# Fitting a minibinder to LSm3

The surface our binder covers on LSm3, the U6 snRNA-associated Sm-like protein, is mostly β-strand, with hydrophobic side chains in the middle and charged ones around the rim. The binder, 67 residues long, lays its first helix across this surface and pairs its fourth strand with one of the target's. Every structure and outcome here is computed, and none has been confirmed by experiment.

Target sequence: MSTAASPAAPAATTNPPVQSSVEEPLDLVRLSLDENIYVKLRGDRELRGKLHAFDQHLNMVLGDVEENVTHVDLNPETQEEIVRTTSRKVDMLFVRGDGVILVSPPAKAV

Starting binder: DPEEEEILKAMLPLVILVAKKMGANVEIKRSDGSKIIFNFPAKKGKRIKAYWDKEYKEWVLKIEYEN

Each variant is compared with the working design, meaning the best so far. Substitutions are always in the binder.

1. I7→E + M22→T. On the helix, I7 rests against the target's F94 and R96, while M22 grazes its H52. The pair is predicted to weaken binding and is dropped. E7 still reaches R96 but leaves F94, which the binder's A10 now touches, and T22 makes no lasting contact. A charge beside the aromatic ring may be unwelcome, though either substitution could be responsible.

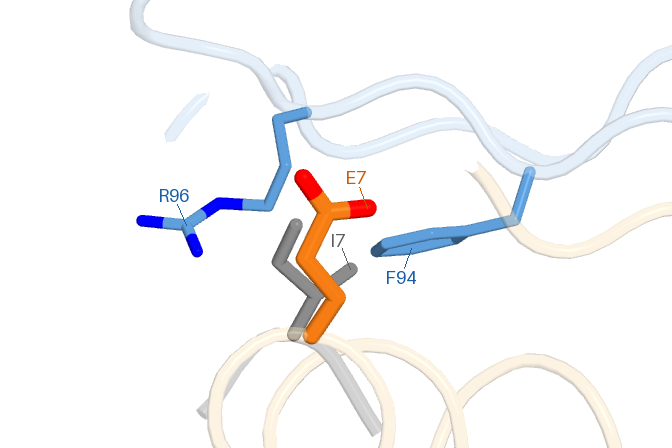
I7→E beside the target's F94 and R96, with the old side chain in gray, the new one in orange and target residues in blue. Here and below, any dashes link polar atoms that lie close in one sampled model; the discussion ignores those that don't recur across predictions.

2. W59→H + L61→A. These strand residues form backbone hydrogen bonds with the target's F94 and M92 respectively, and L61 also packs against its M92, L93 and F94. The modelled hold is about the same, so the working design stays. The backbone bonds survive, H59 leans on F94, and A61 loses L93. Intact strand pairing may make up for the smaller side chains.

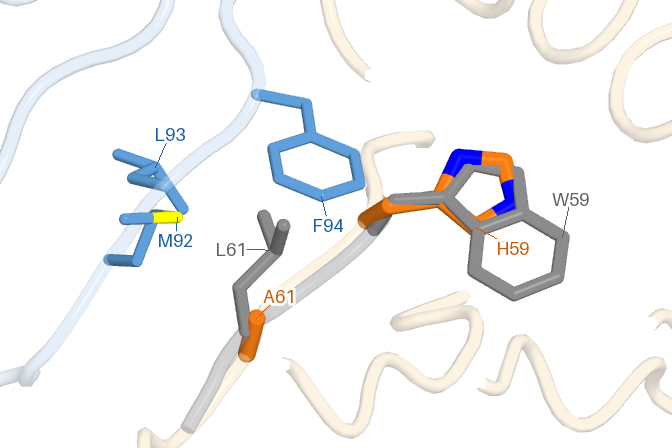
L61→A + W59→H near the target's M92, L93 and F94.

3. W59→F + L61→M. The same strand residues change, at the target's M92 to F94 stretch. Predicted binding is essentially unaffected, and neither substitution is kept. F59 loses its backbone bond, but M61 reproduces all of leucine's contacts, as a flexible hydrophobic residue of similar size plausibly would.

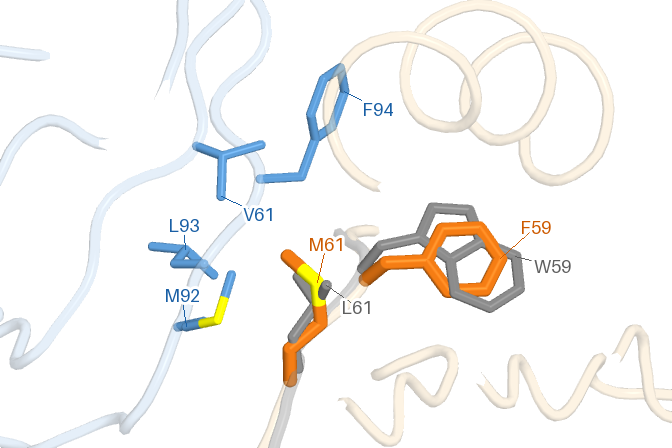
L61→M + W59→F with the target's V61, M92, L93 and F94.

4. E58→R + L61→R. E58 forms a salt bridge with the target's R45 and touches its L93, while L61 sits on the hydrophobic patch around M92. This variant is expected to be far less able to bind and is discarded. No reliable bound arrangement emerges. A positive charge facing R45 and another on the hydrophobic patch are both likely liabilities.

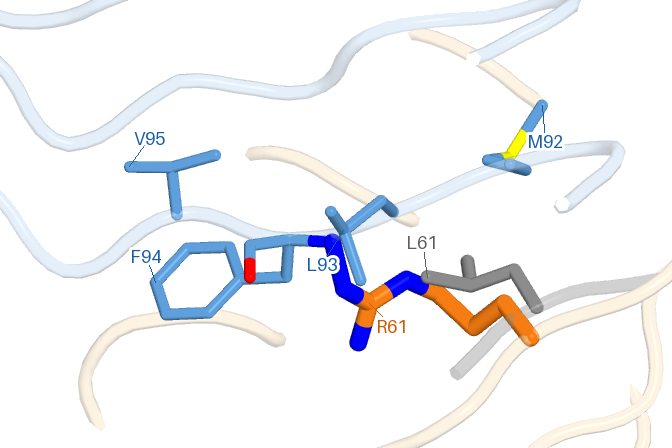
L61→R with the target's M92, L93, F94 and V95.

5. K21→E + L61→W. K21 makes a salt bridge to the target's D34 and a hydrogen bond to its H52 backbone, and L61 anchors the strand at M92. The computed grip is much looser, so the pair is rejected. E21 has no stable partner, and W61 only brushes M92 and F94, without the backbone bond. Repulsion from D34, an oversized ring, or both could explain it.

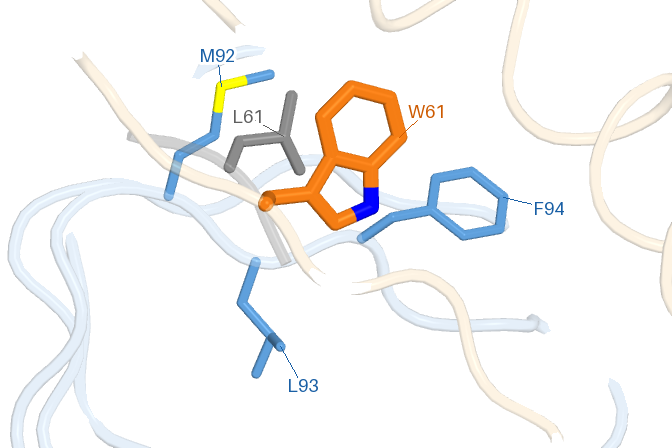
L61→W next to the target's M92, L93 and F94.

6. L14→A + V18→F. L14 nestles among the target's F54, D55, N59, M60, V61 and F94, and V18 touches its H52 and V61. Predicted binding weakens sharply, and the working design stands. The complex can no longer be placed with confidence. Emptying one spot while crowding the next helical turn probably spoils the fit.

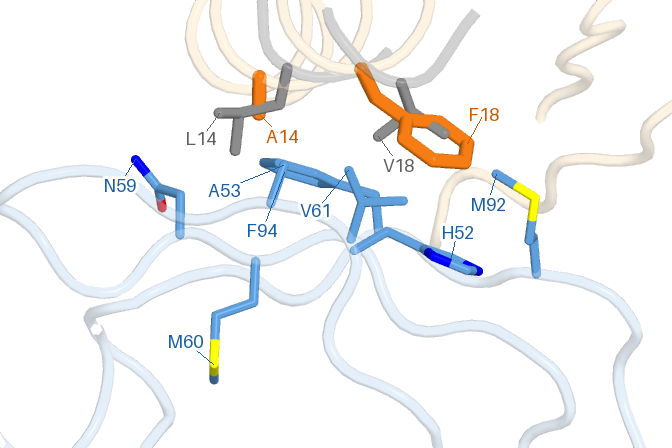
L14→A + V18→F among the target's H52, N59, M60, V61 and F94.

7. I7→A + G45→K. I7 contacts the target's F94 and R96, whereas G45 lies in a loop with no regular target contact. The modelled hold is tighter, and this becomes the working design. A7 keeps R96, while the binder's E6 now meets R96 and its A10 meets F94. A small side chain may let the helix settle closer, though K45, which stays clear of the target, could contribute indirectly.

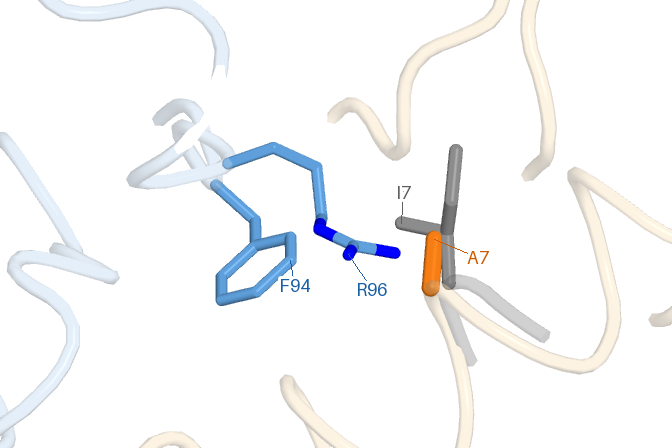
I7→A by the target's F94 and R96.

8. M11→P + D53→V. M11 lies against the target's F94, and D53 forms a salt bridge with its R88. Computed binding suffers badly, and the variant is set aside. P11 still touches F94, but V53 loses the bridge, and the binder's E6 and A10 lose their partners. Proline lacks the backbone hydrogen a helix needs, so distortion may compound the lost charge pair.

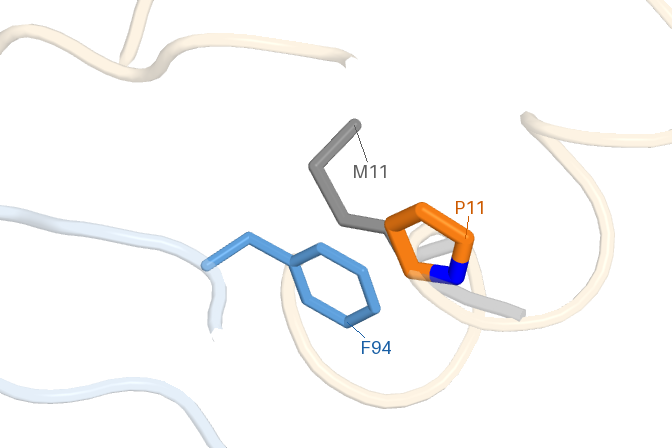
M11→P against the target's F94.

9. A7→T + A19→L. A7 touches the target's R96, and A19 has no consistent contact. The variant is expected to bind less well and is not kept. T7 gains F94 and a hydrogen bond to R96, yet farther along the helix, V18 and M22 lose the target's H52. Added bulk may shift the helix, so a local gain need not help overall.

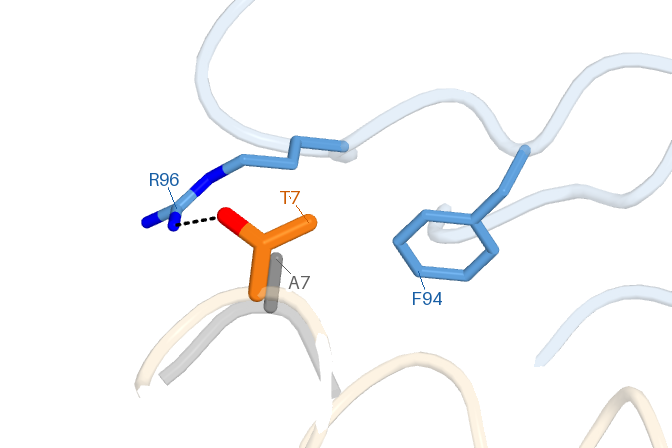
A7→T with the target's F94 and R96.

10. D53→E + L61→K. D53 pairs with the target's R88, and L61 covers its M92, L93 and F94. The predicted grip is far looser, leaving the working design in place. There is no dependable bound structure to inspect. Since glutamate preserves the charge at 53, lysine on the hydrophobic patch is the likelier culprit, echoing variant 4.

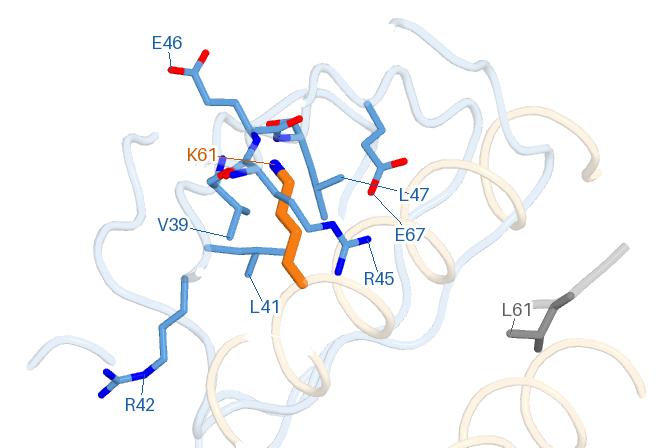
L61→K, with the variant laid onto the earlier design's pose, near the target's V39, L41, R42, R45 and E67.

11. A10→I + L17→V. A10 sits on the target's F94, and L17 skims its A53. The pair leaves predicted binding much as it is and is not adopted. I10 adds the target's N59, and V17 still skims A53, while the binder's L14 trades the target's V61 for A53. These small shifts may cancel.

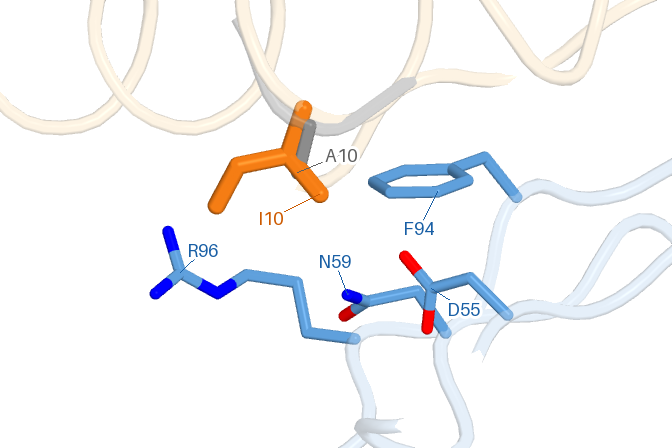
A10→I near the target's D55, N59, F94 and R96.

12. E58→V + L61→M. In the working design, E58 bridges to the target's R45 and R88 but also lies near its like-charged E67, and L61 occupies the hydrophobic patch. The computed hold barely changes, so nothing carries forward. V58 retains only the target's L93, and M61 matches leucine's contacts. Relief from E67 and new packing elsewhere may offset the lost bridges.

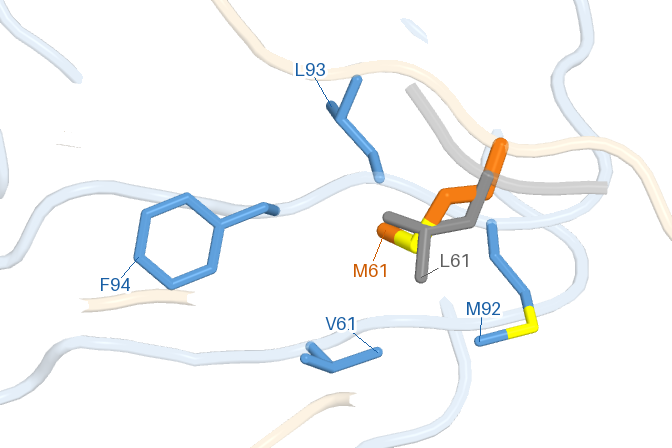
L61→M beside the target's V61, M92, L93 and F94.

13. E6→Q + E58→Q. E6 forms a salt bridge with the target's R96, as E58 does with its R45 and R88. Modelled binding is about unchanged, and the glutamates stay. Q6 hardly reaches R96, while Q58 hydrogen-bonds to R45 and keeps L93. These bridges seem dispensable, perhaps because water competes for exposed charges.

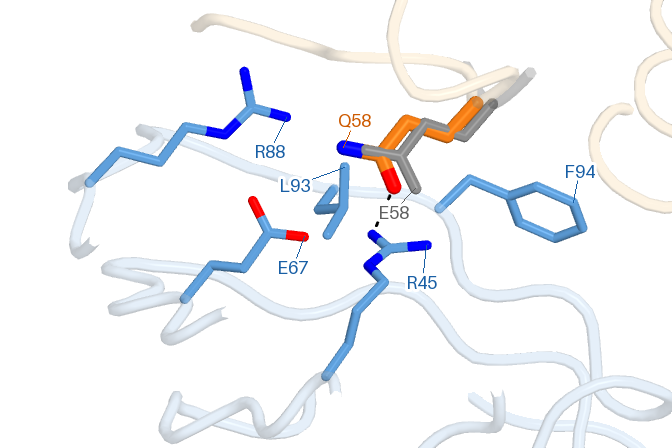
E58→Q among the target's R45, E67, R88, L93 and F94.

14. W59→Y + I63→R. W59 pairs with and rests on the target's F94, while I63 bonds to its D91 through the backbone and packs against M92. The variant is expected to bind about equally well and is passed over. Y59 keeps its contacts, and R63 adds salt bridges to the target's D64 and D91. Possibly offsetting this, the binder's L14 loses some packing and its D53 loses R88.

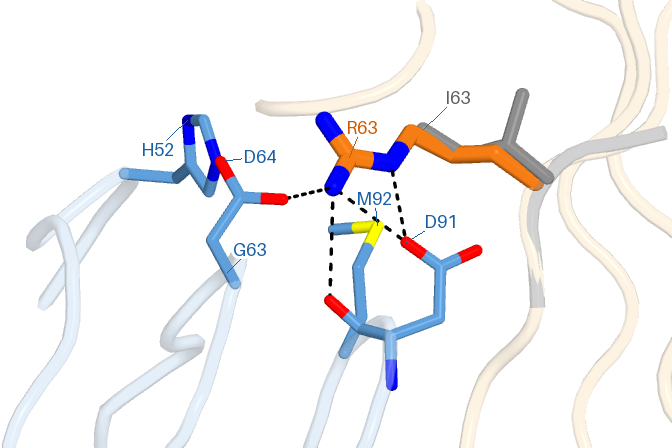
I63→R with the target's H52, D64, D91 and M92.

15. E58→D + L61→M. E58 sits among the target's R45, R88, E67 and L93, and L61 lies on its M92, L93 and F94. The predicted grip is tighter, making this the new working design. Both replacements keep their predecessors' partners, so the contacts do not explain the gain. M61 also appears in neutral variants 3 and 12, hinting at the shorter aspartate or the combination, but neither substitution is tested alone.

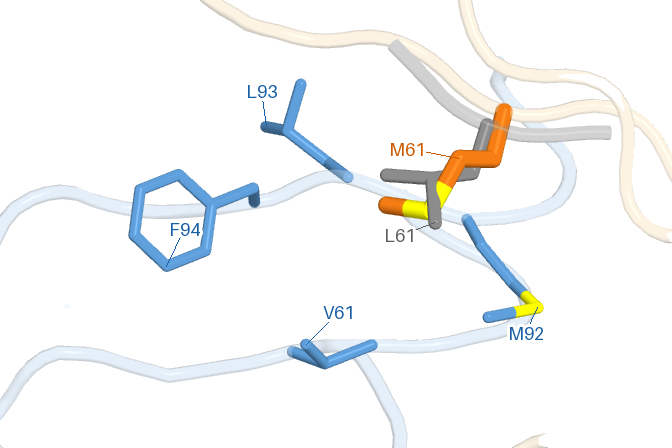
L61→M over the target's V61, M92, L93 and F94.

16. M22→L + W59→M. M22 now grazes the target's M92, and W59 pairs with its F94 backbone. The substitutions weaken computed binding and are dropped. L22 brushes H52 and M92, while M59 keeps the backbone bond and packs on F94. Nothing in these contacts accounts for the decline.

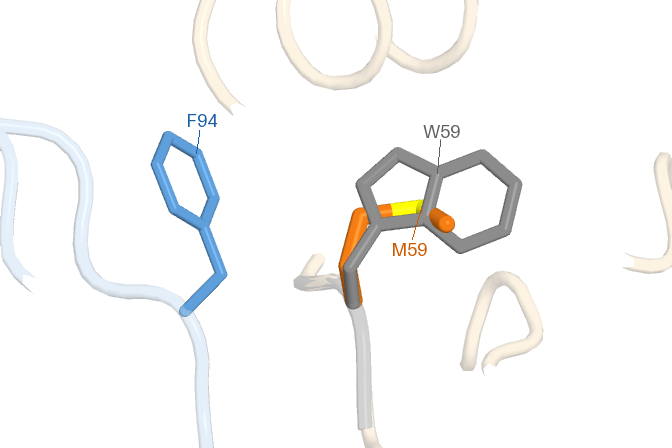
W59→M next to the target's F94.

17. Y56→Q + M61→Y. Y56 reaches from a loop to the target's E67 and R88, and M61 holds the strand at its M92. The modelled hold is much looser, and the variant is rejected. Q56 merely brushes R45, Y61 packs without its backbone bond, and the binder's E6 and D53 lose their salt bridges. As with tryptophan, a large ring at 61 may pry the strands apart, though losing Y56 could also matter.

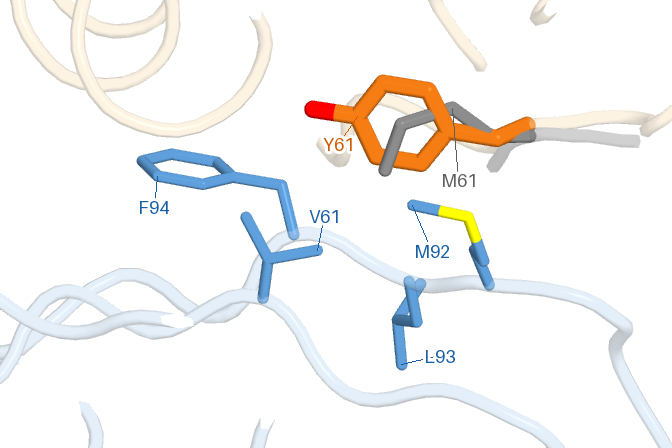
M61→Y with the target's V61, M92, L93 and F94.

18. W59→Y + M61→L. These residues make the backbone bonds to the target's F94 and M92. Predicted binding suffers heavily, so the working design stays. Those bonds disappear, although L61 still packs on the patch. Because Y59 and L61 coexist harmlessly in variant 14, the trouble probably depends on context, perhaps the neighboring D58.

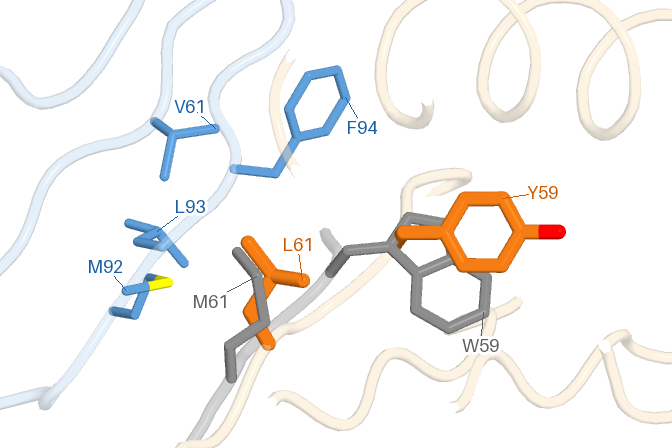
M61→L + W59→Y near the target's V61, M92, L93 and F94.

19. E6→A + E66→V. E6 forms a salt bridge with the target's R96, and E66, in a loop, has no steady partner. The variant is expected to bind about as well and is not retained. A6 scarcely touches R96 and V66 makes no lasting contact, again suggesting that this bridge contributes little.

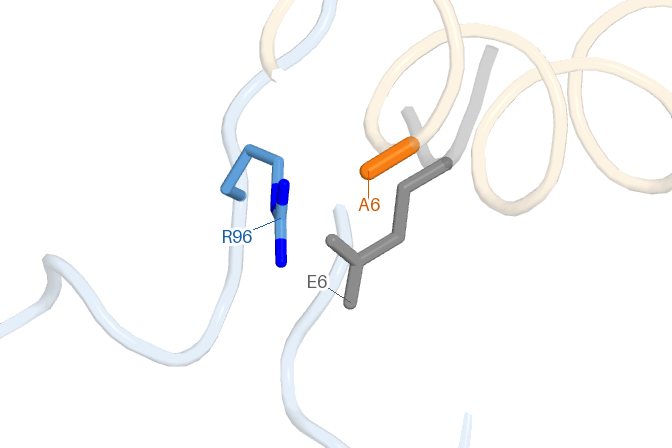
E6→A beside the target's R96.

The best design overall is variant 15, which carries I7→A + G45→K + E58→D + L61→M. Its interface is modelled with confidence, and it is predicted to bind better than the starting design.

Final binder: DPEEEEALKAMLPLVILVAKKMGANVEIKRSDGSKIIFNFPAKKKKRIKAYWDKEYKDWVMKIEYEN

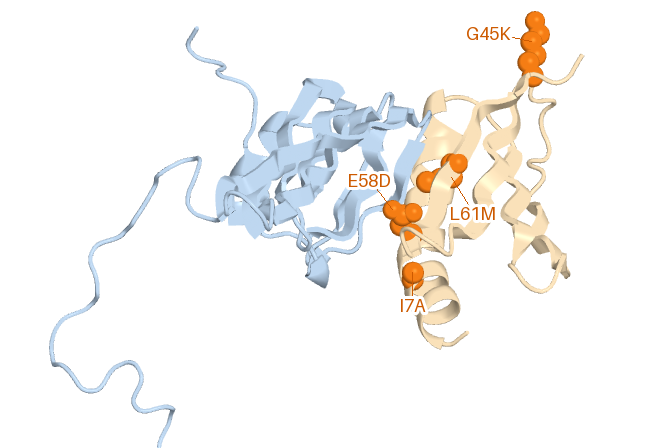
The whole final complex, with the target in pale blue, the binder in pale orange and side chains that differ from the start as orange spheres.

So what does LSm3 want? Since substitutions come in pairs, single-position preferences are inferences. The predictions favor a binder strand whose backbone pairs with the target's D91 to F94 stretch through positions 59, 61 and 63. Position 61 suits a nonaromatic hydrophobic residue, with methionine in the best design, while every variant placing a positive charge or large ring there fares far worse. Position 59 accepts other rings in some settings, but tryptophan is the safer choice.

On the binder's helix, the predictions favor a small residue at 7, methionine at 11 against the target's F94, and leucine at 14 and valine at 18 over its V61. Lysine at 21 complements the target's D34. Around the target's R45 and R88, they favor the binder's D53, Y56 and D58, although neutral residues at 58 are tolerated and the bridge from binder position 6 looks optional. They argue against proline within the helix, reversed charges at 21 or 58, and any substitution that unseats the paired strand.